Scientist: A tyrosine on a loop stands out in this mostly helical site. The target is a DUF2017 family protein from an Acidimicrobiales bacterium, or possibly one domain of it.

The target reads: MFGRRVRRHRSGNYTLRIDDQERLLLEHLIPQLRELLMATGPSGAVPEAARRLFPVAYVDEENLEAEYQSLMRDDLLRRRLEQLELLEETLTRDQVSEEELDAWIGAVNDLRLVLGTRLDVSEEDPPALDPTDPDSAPYAVYLYLGDLLGELVAARMD

The starting 63-residue minibinder reads: SRKRRIEKLYLLLEKYDDSYDPVEFHIKNKDLKAIKKHIKKYEKKGLEEIAELLKEILEELEE

The predicted pose of the binder on its target:
């Protein structure tokens, strides 16, 4: 199909048609996510903006949830940092392997989840703020990340 | 195959603004009760393809 940003190649690799402005945006976002993840250290509380990266496995089952978090939090943090590092290392490439594409999917989704969480908190600000003068730039980035994620997933599922 | 269904399930979960990590944990540990709760959750959300993949996986784990 004409115009697809991400396409599966006959070699098993994937072609990325992501322009320089898109790559610069991702380059700007990567350090912010890394800083947030580093603040989520093994013994520390999960920052509010990162809560969707460490989802609950057992609702209303306090002991099971505590056990799940103690077993899995370090592994999930390590996976997200590894995916982010691989995204950064491959950011300028026109072609990536399936493993590298999976890292793009995970890291772009993490970026989207963090931004989506921050936007939800901002929309609950007190009525004293002027609701008619929103900064629409973060919301546009959120929509872009969702669109990119959809294309990455579609190519992976081809 | 089960591997291909699981891969598709995880991709769909990420596409629809969710993390697959709890679902992955419950599948790997064969937590049938937790998997049934996921099925009901995604049916309520109208995410029928995710729910159907989970039902297929559940059926295989129950055999």
């Amino acid at each position: 199909m004409f115009g697809r940003r991400v396409r599966r190649h006959r070699s098993g690799n994937y072609t990325l048609r992501i322009d320089d402005q898109e790559r610069l945006l991702l380059e700007h976002l990567i350090p912010q996510l890394r800083e947030l993840l580093m603040a989520t250290g093994p013994s520390g509380a999960v920052p509010e903006a990162a809560r969707r990266l460490f989802p609950v496995a057992y609702v209303d089952e306090e002991n099971l949830e505590a056990e799940y978090q103690s077993l899995m939090r370090d592994d999930l943090l390590r996976r997200r940092l590894e995916q982010l590092e691989l995204l950064e290392e491959t950011l300028t490439r026109d072609q990536v392997s399936e493993e590298e594409l999976d890292a793009w999917i995970g890291a772009v989704n993490d970026l989207r989840l963090v931004l989506g969480t921050r936007l939800d908190v901002s929309e609950e600000d007190p009525p004293a703020l002027d609701p008619t003068d929103p900064d629409s730039a973060p919301y546009a980035v959120y929509l872009y990340l969702g669109d990119l994620l959809g294309e990455l997933v579609a190519a992976r599922m081809d | 195959s089960r591997k291909r269904r699981i891969e598709k399930l995880y991709l769909l979960l990420e596409k629809y603004d969710d993390s697959y990590d709890p679902v992955e944990f419950h599948i790997k540990n064969k937590d049938l009760k937790a998997i049934k709760k996921h099925i009901k959750k995604y049916e309520k959300k109208g995410l029928e393809e995710i729910a159907e993949l989970l039902k297929e996986i559940l059926e295989e784990l129950e055999e």

Colleague: That is the target's Tyr58, which meets the binder's second helix, while the first helix lies against the target's Val153, Arg156 and Met157. Every structure and outcome here is computed, with nothing measured. Each mutant is compared with the baseline, the best design so far.

Scientist: What does Y20K do? The binder's Tyr20 rests against the target's Arg79 and hydrogen-bonds to it.

Colleague: It is computed to be favorable and becomes the baseline. The binder shifts, and Lys20 reaches the target's Leu53 and Leu113 and forms a salt bridge with Asp110. A long, flexible chain with a positive tip probably suits that mixed surface, despite the target's Arg80 nearby.

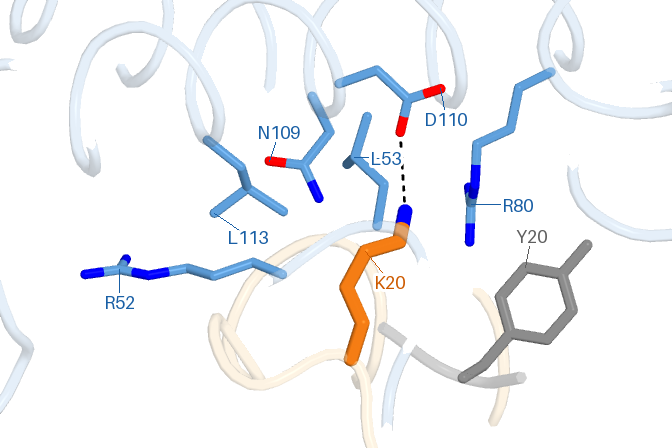
Y20K, with the old binder laid onto the new pose, shows the old side chain in gray, the new in orange, and target residues including Leu53, Asp110 and Leu113 in blue. Dashes in these pictures mark polar contacts in a single prediction; only those that persist from model to model count as bonds in the text.

Scientist: And L12E with E14R? Leu12 touches the target's Met157, and Glu14 its Ile105 and Asn109.

Colleague: The pair is computed to be unfavorable. Glu12 still touches Met157, but the binder moves, Arg14 approaches the target's Arg80, and Lys20 loses its salt bridge. Either charge repulsion or the loss of a hydrophobic side chain could be responsible.

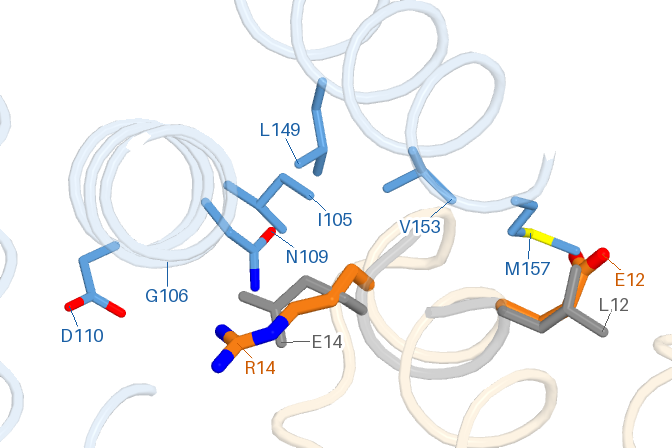
L12E and E14R are shown with the target's Ile105, Asn109 and Met157.

Scientist: Take E14Y with K20G, altering the contacts with the target's Asn109 and Asp110.

Colleague: That mutant is computed to be strongly unfavorable. Tyr14 lies against the target's Ile105, Gly106 and Asn109, while Gly20 only grazes the surface. Losing the lysine's packing and charge is a plausible cause, though both mutations arrive together.

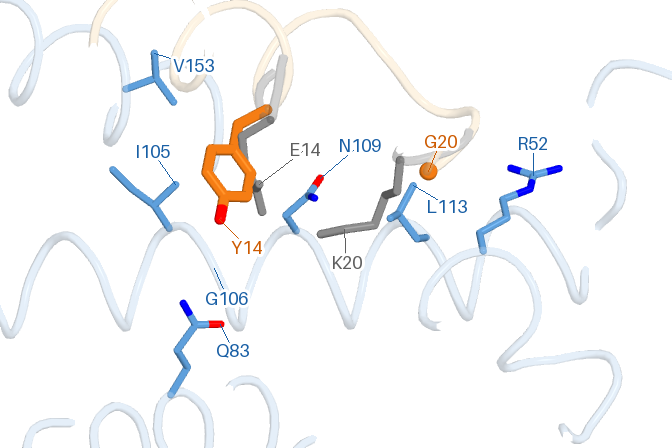
E14Y and K20G appear with the target's Ile105, Asn109 and Leu113.

Scientist: What about K20D alone, replacing the lysine that reaches the target's Leu53, Leu113 and Asp110?

Colleague: By a wide margin, it is computed to be unfavorable. Asp20 finds no lasting contact. It is probably too short to reach the leucines, and its charge cannot pair with Asp110.

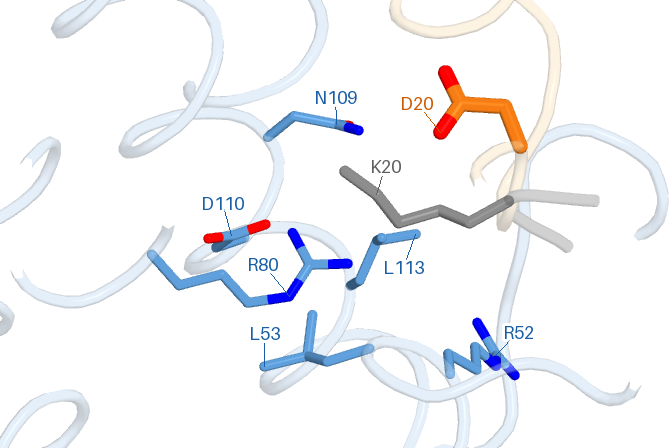
K20D is drawn with the target's Leu53, Asp110 and Leu113.

Scientist: Leu11 sits in the first helix against the target's Arg156 and Met157. How does L11E fare?

Colleague: It is computed to be highly unfavorable, and the binder can no longer be placed with confidence. Even beside an arginine, a carboxylate seems a poor substitute for hydrophobic packing.

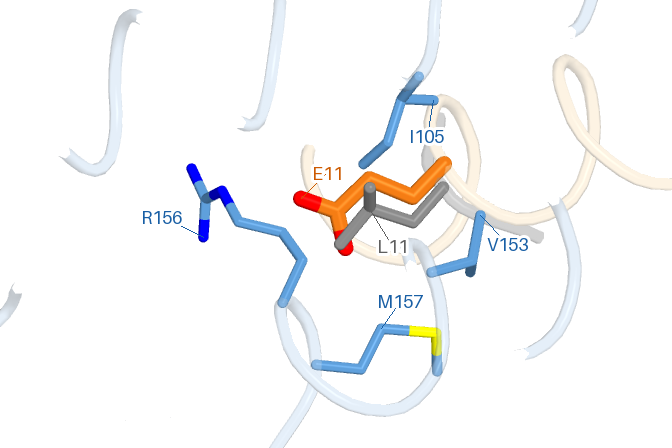
L11E is shown near the target's Arg156 and Met157.

Scientist: In the second helix, Glu24 pairs with the target's Arg79, and His26 contacts its Ala57 and Tyr58. What of E24T with H26Q?

Colleague: Together they are computed to be very unfavorable, again with no reliable placement. Threonine cannot make the salt bridge and glutamine lacks the ring, but their effects cannot be separated.

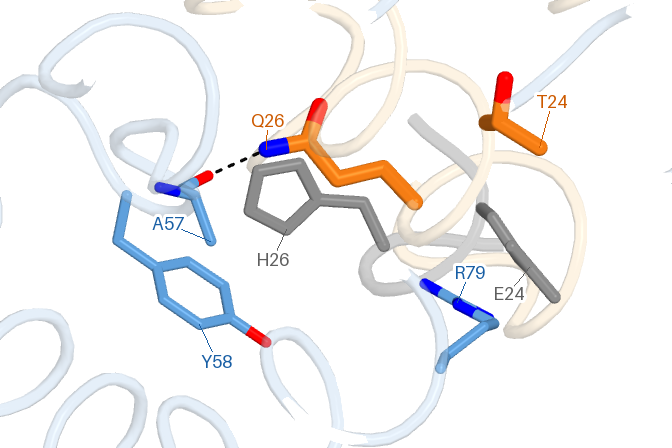
E24T and H26Q appear with the target's Ala57, Tyr58 and Arg79.

Scientist: Consider K15Y with H26Y. Lys15 lies on the target's Gly150 and Val153, and His26 on that same loop.

Colleague: This combination is computed to be unfavorable. Tyr15 adds contact with the target's Leu149, and Tyr26 keeps the loop contacts and hydrogen-bonds to the Ala57 backbone. Those contacts do not explain the decline.

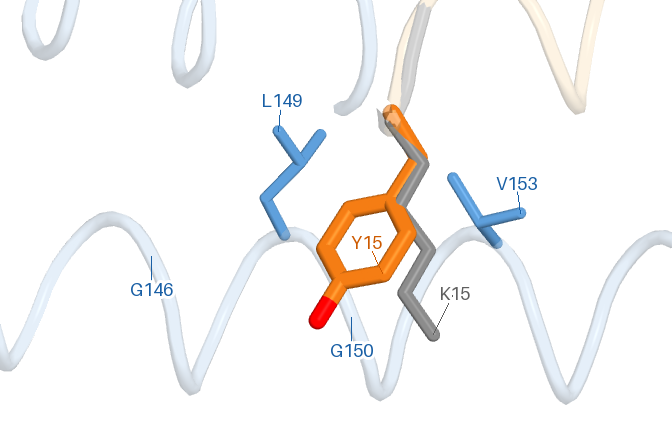
K15Y is drawn with the target's Leu149, Gly150 and Val153.

Scientist: Over in the third helix, Lys45 forms a salt bridge with the target's Glu123. Does K45F matter?

Colleague: Yes, it is computed to be unfavorable. Phe45 makes no consistent contact, the binder repositions, and its Asp18 loses a salt bridge with the target's Arg112. The lysine may help hold this baseline's orientation.

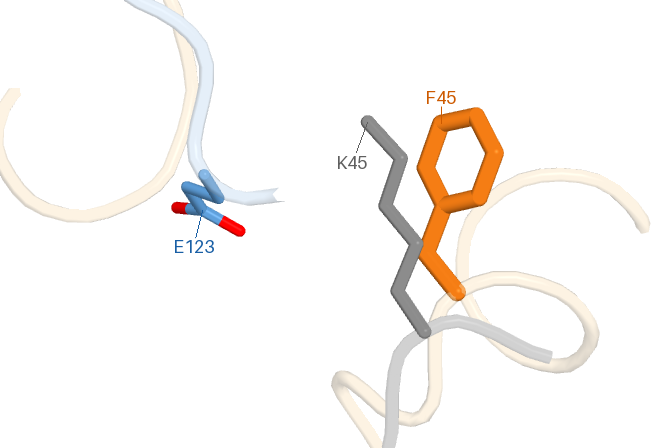
K45F is shown with the target's Glu123.

Scientist: What happens with E24D and F25L? Glu24 reaches the target's Arg79, and Phe25 nestles against its Tyr58, Tyr68 and Met72.

Colleague: The result is computed to be sharply unfavorable. Asp24 loses the salt bridge, and Leu25 keeps the tyrosines but misses Met72. Each retains its broad chemical character, so lost reach is a likely problem at one or both positions.

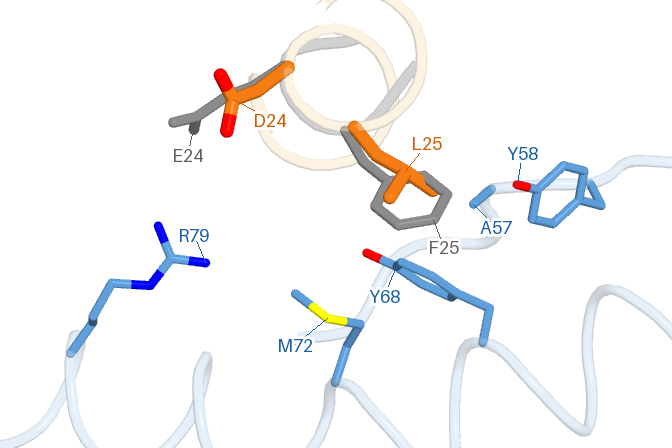
E24D and F25L appear with the target's Tyr58, Tyr68, Met72 and Arg79.

Scientist: And K15F by itself, where the lysine meets the target's Gly150 and Val153?

Colleague: That is computed to be unfavorable. Phe15 touches the target's Leu149 and Gly150 but leaves Val153, and the binder shifts. Taken with the tyrosine mutant, this suggests that a rigid ring fits awkwardly here.

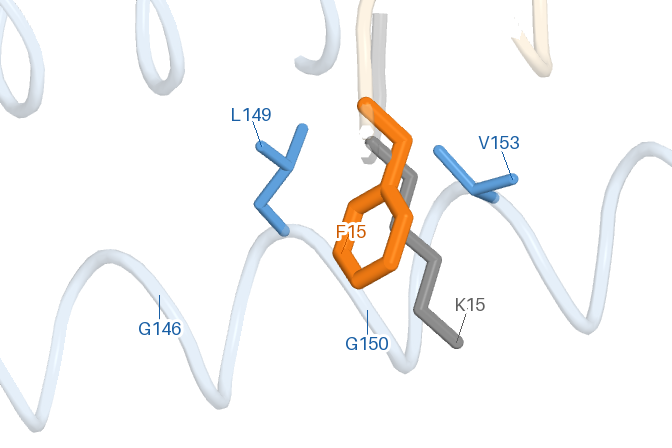
K15F is drawn with the target's Leu149, Gly150 and Val153.

Scientist: Suppose E14Y comes with E49F. Glu14 contacts the target's Ile105 and Asn109, while Glu49, in the fourth helix, has no regular partner.

Colleague: The pair is computed to be about neutral, so the baseline stays. Tyr14 again covers Ile105, Gly106 and Asn109, and Phe49 stays off the target. Tyrosine seems tolerated, which points toward K20G as the trouble in the earlier pairing.

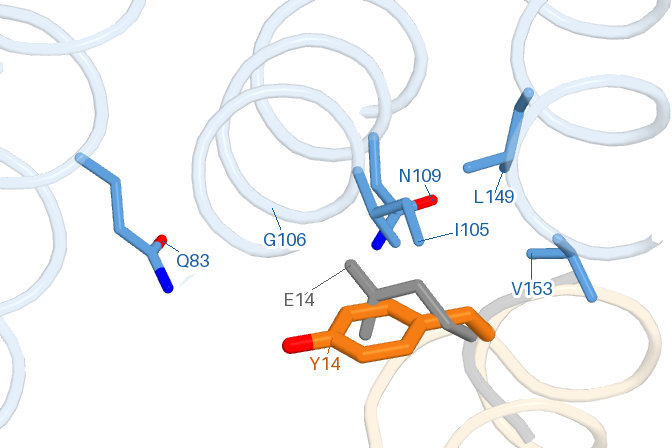
E14Y is shown with the target's Ile105, Gly106 and Asn109.

Scientist: How about K8R with K15L? Lys8 touches the target's Met157, and Lys15 its Gly150 and Val153.

Colleague: This mutant is computed to be favorable, and both mutations join the baseline. Arg8 stays on Met157, Leu15 spans the target's Leu149 and Val153, and the binder's Asp18 gains a salt bridge with Arg52. Leucine may fit this hydrophobic patch better than a ring, though Arg8 could share the credit.

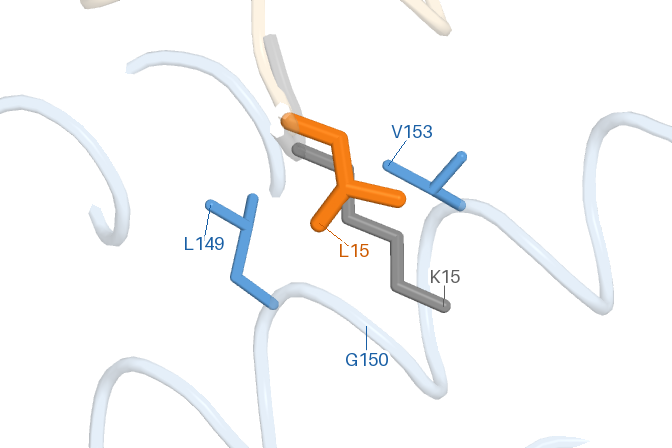
K15L appears with the target's Leu149, Gly150 and Val153.

Scientist: Now E7Q with H26V. Glu7 pairs with the target's Arg156, and His26 lies on Ala57 and Tyr58, hydrogen-bonding to the Ala57 backbone.

Colleague: These are computed to be strongly unfavorable. The binder moves, and neither new residue holds a contact. Glutamine lacks the charge and valine's side chain cannot hydrogen-bond, so either could loosen an anchor.

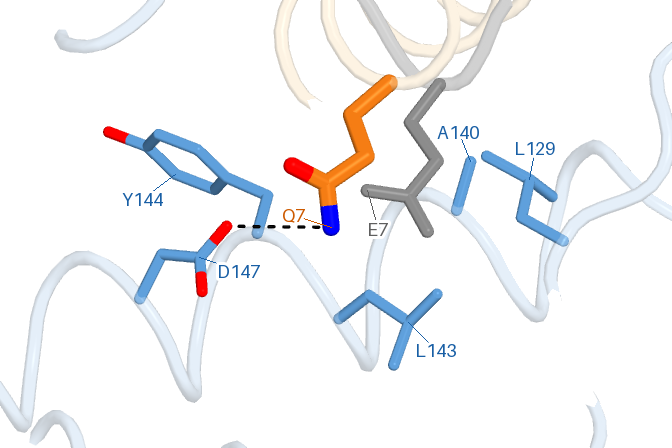
E7Q, with the old binder laid onto the new pose, is drawn with the target's Leu143, Tyr144 and Asp147.

Scientist: What about E7D with D18N? Glu7 has that Arg156 bridge, and Asp18, in a loop, pairs with the target's Arg52 and contacts Asn109 and Leu113.

Colleague: They are computed to be essentially neutral and are not kept. Asp7 preserves its bridge. Asn18 gives up Arg52 but retains Leu113 and a backbone hydrogen bond with Asn109, so charge at position 18 looks dispensable in this setting.

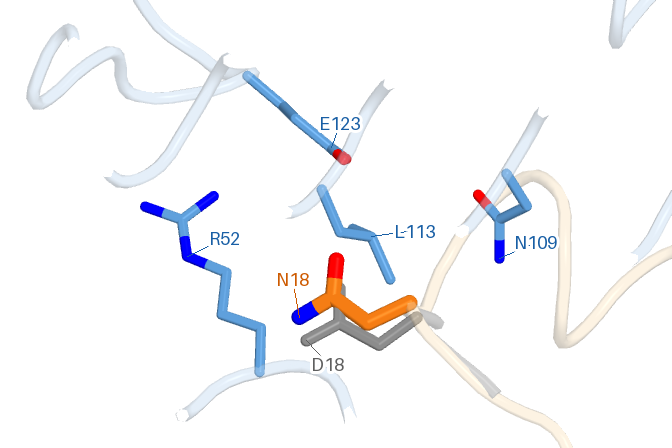
D18N is shown with the target's Arg52, Asn109 and Leu113.

Scientist: Take L11R with E14R. Leu11 rests on the target's Arg156 and Met157, while Glu14 now only brushes Asn109 and its neighbors.

Colleague: That pairing is computed to be very unfavorable. Arg14 has a backbone hydrogen bond with Asn109, and Arg11 keeps the leucine's partners but brings positive charge beside Arg156. Repulsion may contribute, and the L11E result suggests that position 11 dislikes either charge.

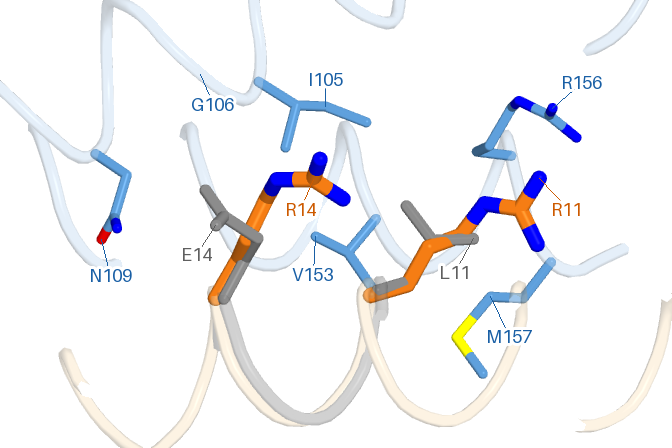
L11R and E14R appear with the target's Asn109, Arg156 and Met157.

Scientist: And E14D with H38Y? Glu14 makes only those glancing contacts, and His38, in the third helix, makes no stable ones.

Colleague: The mutant is computed to be favorable, and both mutations are kept. Asp14 has backbone hydrogen bonds with the target's Asn109 and Arg112, and Tyr38 just skims Ala57. The binder's Leu11 gains Ile105 and Val153, although Glu24 loses Arg79. The shorter acid may let the first helix settle closer, but neither mutation is tested alone.

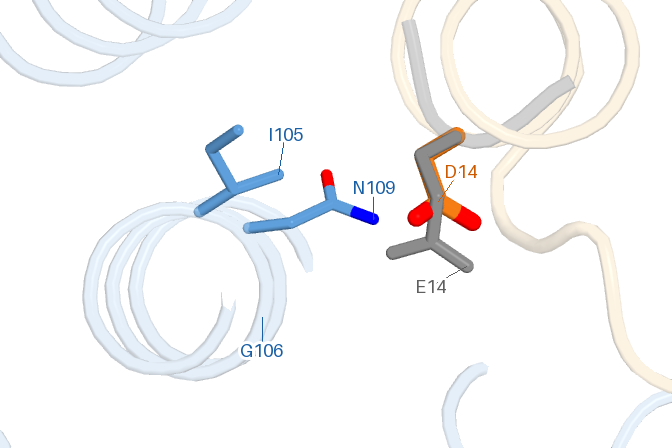
E14D is drawn with the target's Ile105, Gly106 and Asn109.

Scientist: Which design comes out best overall?

Colleague: That one, carrying K8R, E14D, K15L, Y20K and H38Y. It is computed to be far more favorable than the start, with a confidently predicted interface.

Its sequence is: SRKRRIERLYLLLDLYDDSKDPVEFHIKNKDLKAIKKYIKKYEKKGLEEIAELLKEILEELEE

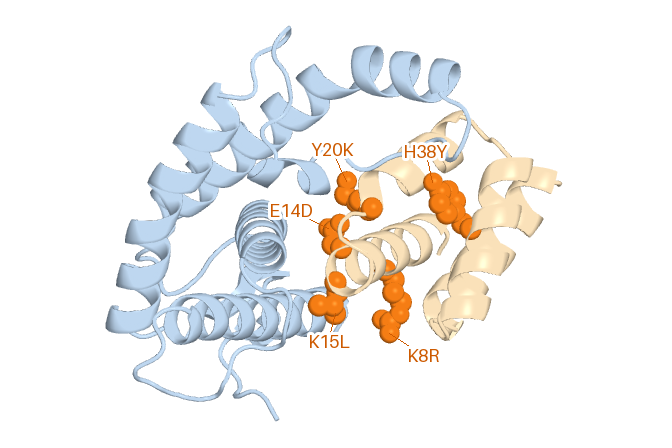
The whole final complex shows the target in pale blue and the binder in pale orange, with side chains that differ from the start as orange spheres.

Scientist: So what does this target want from a binder?

Colleague: The predictions favor leucines at binder positions 11, 12 and 15, covering the target's Ile105, Leu149, Val153 and Met157, with Arg8 alongside. In the second helix they favor Phe25 against the target's Tyr58, Tyr68 and Met72, and Pro22 and His26 against its loop. Acids at binder positions 7, 18 and 21 meet the target's Arg156, Arg52, and Arg79 and Arg80, respectively, while Asp14 sits by Asn109. Lysine is the preferred residue tried at 20, although its Asp110 bridge is absent from the final model, so the reason remains uncertain.

The predictions argue against charge at 11, aromatic rings at 15, aspartate or glycine at 20, and phenylalanine at 45. Arginine at 14 and changes at 24 to 26 also look risky, though that evidence comes only from paired mutations.